# Interface edits in a minibinder against SdhE

The target was FAD assembly factor SdhE from Pseudomonadota.

Target sequence: MVEDVELNRLFWHSRRGMLELDVLLVPFTKEVYATLNEVDRALYVRLLTCEDQDMFGWFMERSESEDPELQRMVRMILDRVQPK

Starting binder sequence: SKTAALLAVMAQMRALVESRAYRLYPEFARLSRISSELLAALVREYGENDKDVLALDDRVMDLKIRFVKGYKEWRRREAAANGGPPHQ

The predicted pose of the binder on its target:
């Protein structure tokens, strides 16, 4: 279980100031992050270190990350909110 | 105060959500950006773990999620009404 201080830091890190990113990342942090295994939690933390412009392109599906693990995490986040 | 400014921005965001003014997406996005700047300033002043700042953030995020969800549904309905396949 992640500590409240760590989770709050992650919440604020997941707020990018871009409407399109915020509505994807912040709910994922609140609702999904704690249910992930250790590998995927570390992967998500790494995703949050990426540049806003790169993430915007990935989440708007205008480009894909060259890192297959980052692209896997992007897909996981998108699959949660997209129609089947 | 930064709190008063944030509450004013939130009221404008709430008005757009409640009126379902999805054609004004760029205006909502602008207000969302301002709200994020004000929240960042409040975090610098009161800290990342301040309960009041976290509660204000929860309220702002609710408005963002409601607007974006409504906007996406509105766009789907317009696409369906025009006889085309749905678009994102």
């Amino acid at each position: 279980m992640v500590e409240d201080v760590e989770l709050n830091r992650l919440f604020w890190h997941s707020r990018r100031g871009m409407l399109e990113l915020d509505v994807l990342l912040v709910p994922f942090t609140k609702e999904v992050y704690a249910t992930l295994n250790e590998v995927d939690r570390a992967l998500y933390v790494r995703l949050l270190t990426c540049e806003d412009q790169d993430m915007f392109g990935w989440f708007m599906e205008r480009s894909e990350s060259e890192d297959p693990e980052l692209q896997r995490m992007v897909r996981m986040i998108l699959d949660r909110v997209q129609p089947k | 105060s930064k709190t008063a400014a944030l509450l004013a921005v939130m009221a404008q965001m709430r008005a757009l959500v409640e009126s379902r003014a999805y054609r004004l997406y760029p205006e909502f996005a602008r207000l969302s950006r301002i709200s994020s700047e004000l929240l960042a300033a409040l975090v610098r002043e009161y800290g990342e773990n301040d309960k009041d700042v976290l509660a204000l953030d929860d309220r702002v995020m609710d408005l963002k999620i409601r607007f974006v969800k409504g906007y996406k549904e509105w766009r789907r309905r317009e696409a369906a009404a025009n006889g085309g396949p749905p678009h994102q």

All structures and binding outcomes described here were predicted by computation, and none was measured.

## Helix 3, positions 54 and 58

Due to D58L, the predicted interaction was neither reinforced nor undermined. The binder's aspartate had formed a salt bridge with target K30, and leucine rested against that lysine instead. The charge pair therefore seemed replaceable. The starting design remained the parent, meaning the best design so far, on which each mutant was built.

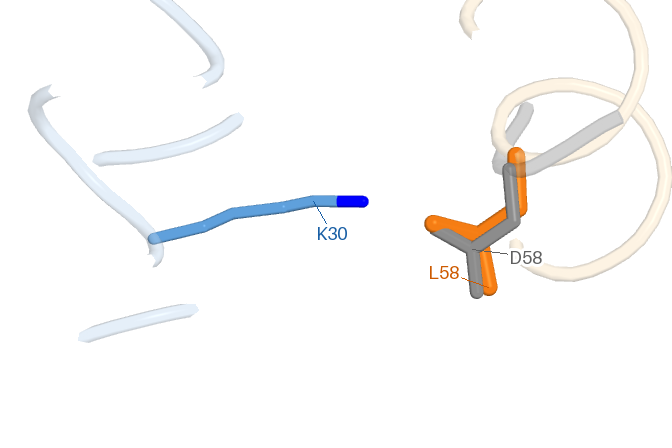
D58L beside target K30, with the old side chain in gray, the new one in orange and target residues in blue. The close-ups each come from a single predicted structure, whose polar contacts are dashed; only those that persist from model to model count as bonds in the text.

Following L54Y, the complex showed improved predicted binding. Leucine had contacted only target W12, whereas tyrosine lay against target N8, F11 and W12 and hydrogen-bonded to N8 and W12. A ring with a polar tip plausibly suited this mixed aromatic and polar patch. This mutant became the parent.

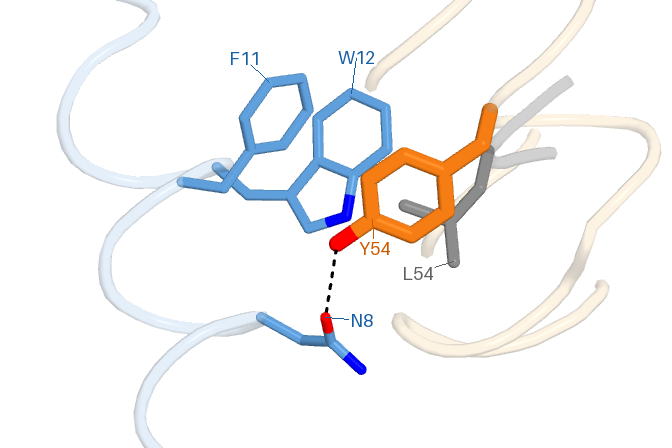
L54Y with target N8, F11 and W12.

## Helix 2 and the target's loop region

The S32H mutant was expected to bind more weakly than the parent and was set aside. Histidine kept serine's contact with target L19, reached target D22 and hydrogen-bonded to the backbone of target G17 and L19. However, binder K64 lost its salt bridge with D22, suggesting that histidine and lysine competed for this site.

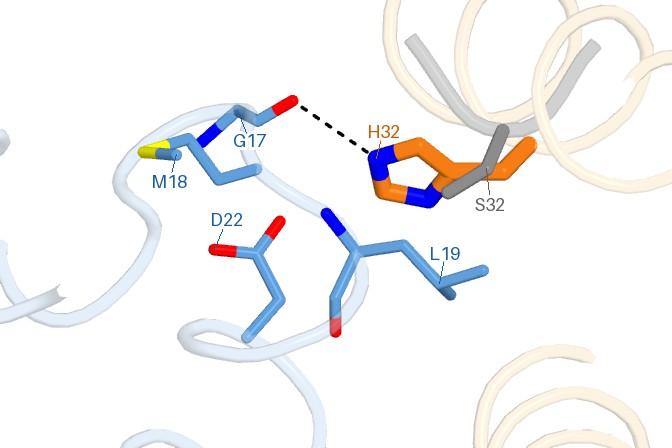
S32H with target G17, M18, L19 and D22.

In the S32D mutant, the modelled bond with the target was about as strong as in the parent, which was retained. Aspartate gave up the contact with target L19 and sat near the like-charged target D22. A new hydrogen bond from binder S36 to target R15 may have helped offset these costs.

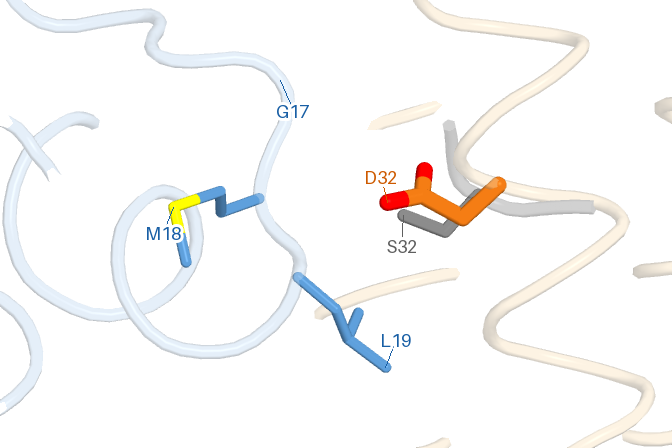
S32D with target G17, M18 and L19.

With S36L, the binder was predicted to grip the target less well. Serine had only grazed target R15, G17 and D22. Leucine pressed against R15, but binder S32 lost contact with target L19, as did binder M61 with D22. The added bulk probably disturbed the fit around the loop, and serine was kept.

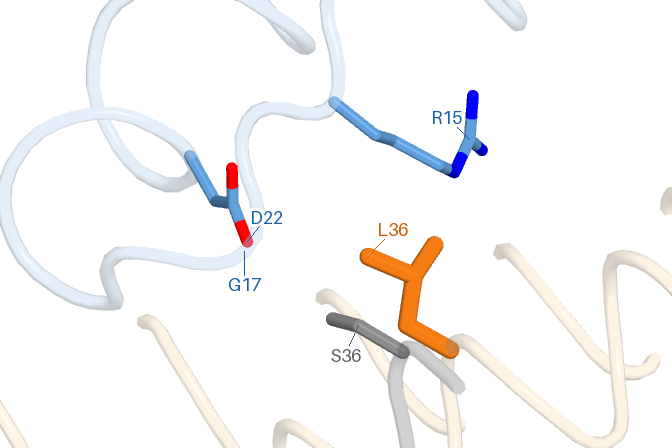
S36L with target R15, G17 and D22.

Under Y25R, interaction with the target was computed to be disfavoured. Tyrosine had covered target L19 and hydrogen-bonded to target E20. Arginine formed a salt bridge with E20, but both it and binder S32 were out of contact with L19. The charge pair apparently did not repay the lost packing, and tyrosine stayed.

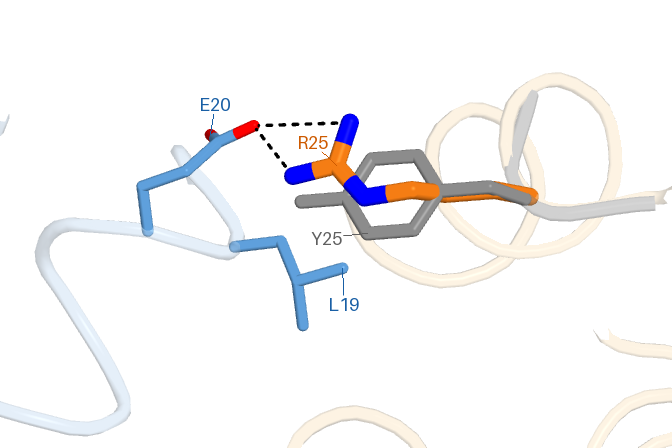
Y25R with target L19 and E20.

## Positions along helices 2 and 3

Due to R33D and D58N together, the predicted interaction was undermined, and neither edit was kept. On helix 2, binder R33 had skirted target G17 and M18, and aspartate only brushed G17. On helix 3, asparagine lost the salt bridge with target K30. The tolerance of D58L cast suspicion on the charge reversal at position 33, but neither edit was tested alone.

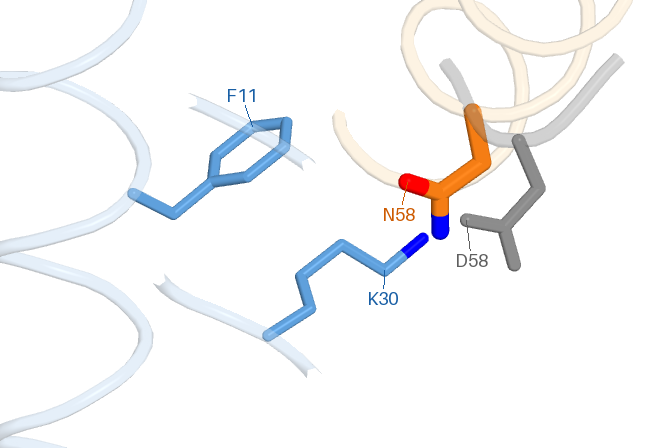
D58N with target F11 and K30.

Following Y54N, the complex showed essentially unchanged predicted binding, and the parent kept tyrosine. Asparagine lost the contacts with target N8 and F11 but still touched and hydrogen-bonded to target W12. Tyrosine's advantage over leucine may thus have owed more to its polar group than to its size.

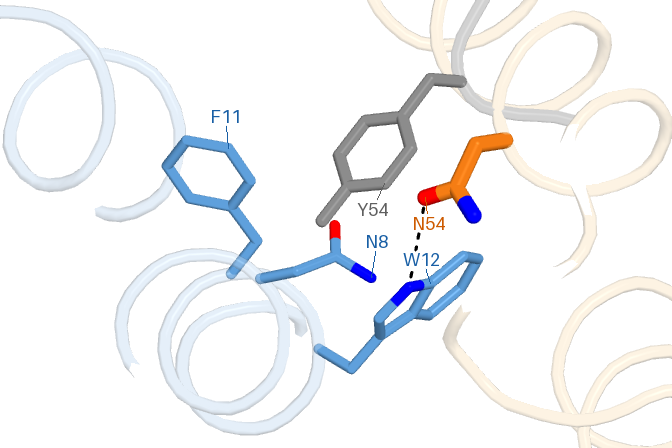
Y54N with target N8, F11 and W12.

The mutant combining K64A and I65L on helix 3 was expected to bind more strongly than the parent. Lysine had contacted target L19 and paired with target D22, but lay near the positive target R15. Alanine shed both charge interactions, while leucine at position 65 kept isoleucine's contact with target V23 and also reached target P27. Reduced repulsion, better packing or both could have contributed. Both edits passed into the new parent.

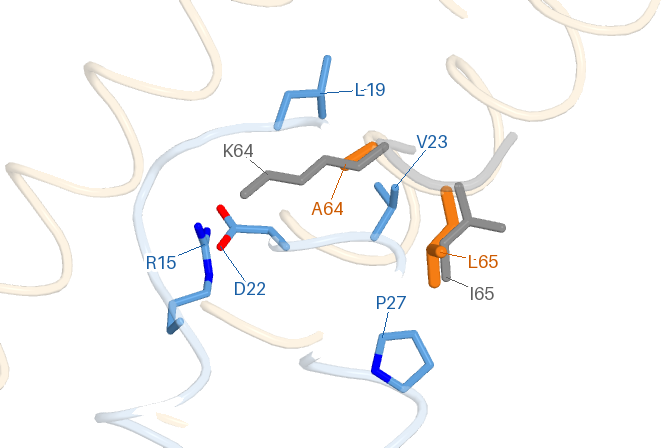
K64A and I65L with target R15, L19, D22, V23 and P27.

In the A64R mutant, the modelled bond with the target was far weaker than in the parent. Arginine leaned on target L19, which alanine had scarcely reached, but returned a positive charge beside target R15 without a salt bridge to target D22. Binder M61 also lost its contacts with R15 and D22. Repulsion and crowding were the likely causes, and alanine was retained.

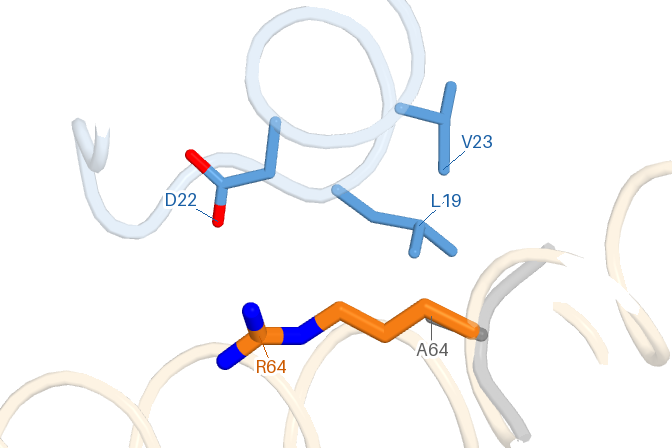
A64R with target L19, D22 and V23.

With S35W and S36E on helix 2, the binder was predicted to grip the target much less well, and the pair was dropped. Position 35 remained at the fringe of target R15. Glutamate traded serine's contact with target G17 for a salt bridge with R15, but approached the negative target D22. Binder D57 no longer packed against target W12 and R15, nor binder M61 against D22. The glutamate may have disrupted this network, although the tryptophan's share was unknown.

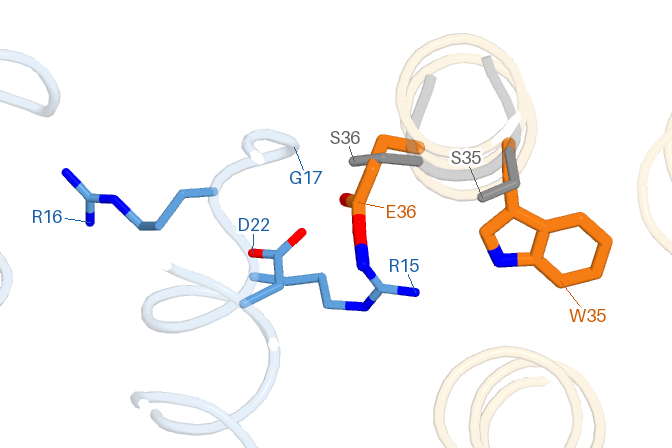
S35W and S36E with target R15, R16, G17 and D22.

## The binder's loop and flanking helices

Under E48F, interaction with the target was computed to be strongly disfavoured, and the parent was unchanged. In the binder's loop, glutamate had lain against target R9 and W12, with a backbone hydrogen bond to W12. The mutant could not be placed reliably on the target, so contacts could not explain the loss.

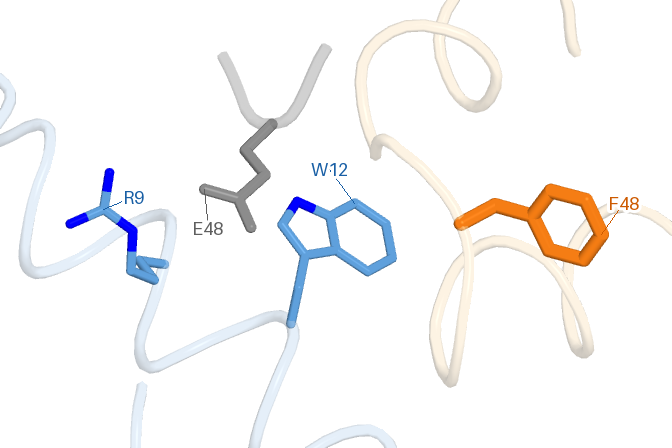
E48F laid onto the parent's pose, with target R9 and W12.

Due to S36L, now made in the parent carrying A64 and L65, the predicted interaction was again undermined. Serine had touched target G17, whereas leucine spread across target R15, R16 and G17, and binder Y54 lost its hydrogen bond to target W12. The same outcome in two backgrounds suggested that this site preferred a small polar residue, and serine stayed.

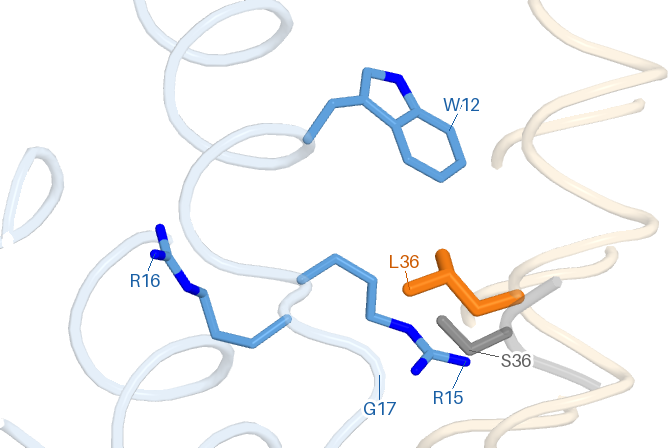
S36L with target W12, R15, R16 and G17.

Following A64G, the complex showed about the same predicted binding. Like alanine, glycine hardly reached target L19 and V23, suggesting that the methyl group added little. Binder Y54 lost its hydrogen bond to target W12 here too, so that bond appeared dispensable. The parent kept alanine.

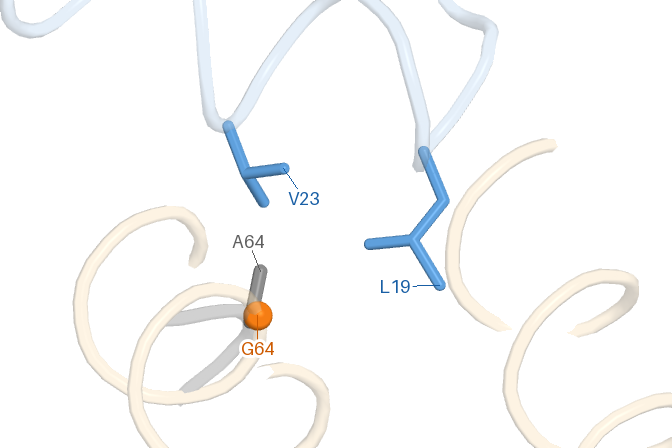
A64G with target L19 and V23.

The mutant combining E48F and N49Q was expected to bind on par with the parent and was not carried forward. Phenylalanine lay against target V5, N8 and R9 and preserved the backbone hydrogen bond to target W12, while glutamine lost asparagine's hydrogen bond to N8. Comparison with E48F alone indicated that N49Q made the ring tolerable, although the contacts did not show how.

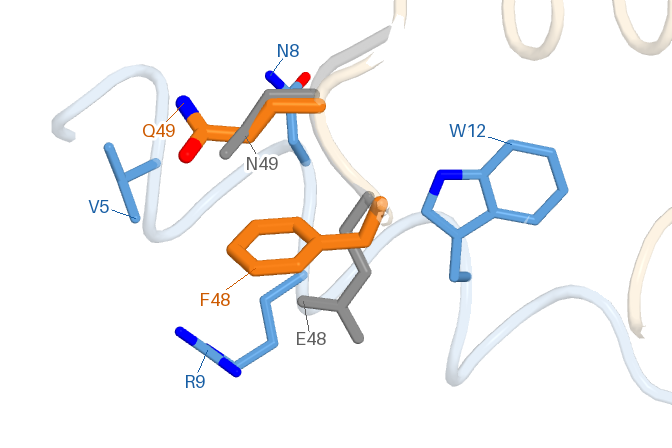
E48F and N49Q with target V5, N8, R9 and W12.

In the S32H mutant of the current parent, the modelled bond with the target was stronger than in that parent. Serine had contacted only target L19, whereas histidine lay against target G17 and L19 and hydrogen-bonded to target R15 and D22. Binder S36 also gained a hydrogen bond to R15. Only K64A and I65L distinguished this mutant from the earlier S32H mutant, and removing the lysine had plausibly freed D22 for histidine. The edit was kept.

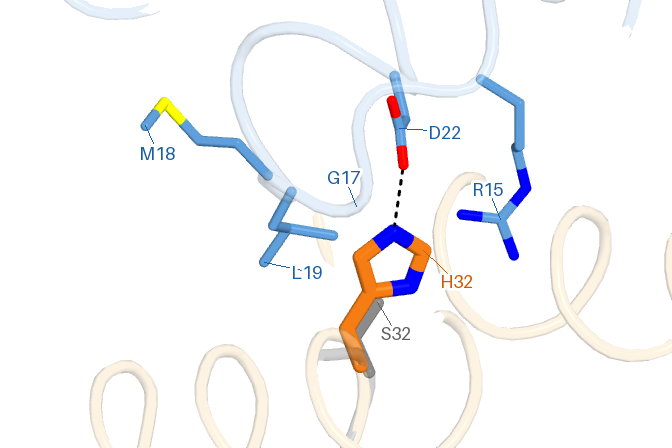
S32H with target R15, G17, M18, L19 and D22.

## The interface as a whole

The best design carried S32H, L54Y, K64A and I65L. It was predicted to bind far better than the starting design, and its interface was modelled with confidence.

Final binder sequence: SKTAALLAVMAQMRALVESRAYRLYPEFARLHRISSELLAALVREYGENDKDVYALDDRVMDLALRFVKGYKEWRRREAAANGGPPHQ

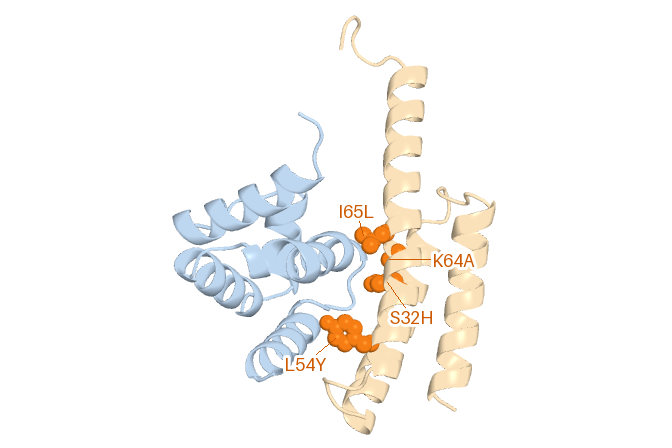
The final complex, with the target in pale blue, the binder in pale orange and side chains that differ from the start as orange spheres.

The predictions favoured a binder that surrounded target W12, here with V43, E48, V53, Y54 and D57. Binder position 54 did best with a side chain able both to pack and to hydrogen-bond, as tyrosine and asparagine can. Target L19, V23, V26 and P27 formed a hydrophobic surface covered by binder Y25, F28, A29, M61, L65 and V68, although only positions 25 and 65 in this group were varied.

Around target R15 and D22, the favoured binder arrangement was a small uncharged residue at 64, serine at 36 and D57 paired with R15. Histidine at 32 helped only once A64 and L65 were present. The predictions argued against arginine at binder positions 25 and 64, larger side chains at 36, the R33D and D58N pair, and phenylalanine at 48 without glutamine at 49. Salt bridges alone were a poor guide: the one to target K30 was replaceable, and mutants that gained one while losing nearby packing were predicted to bind more weakly.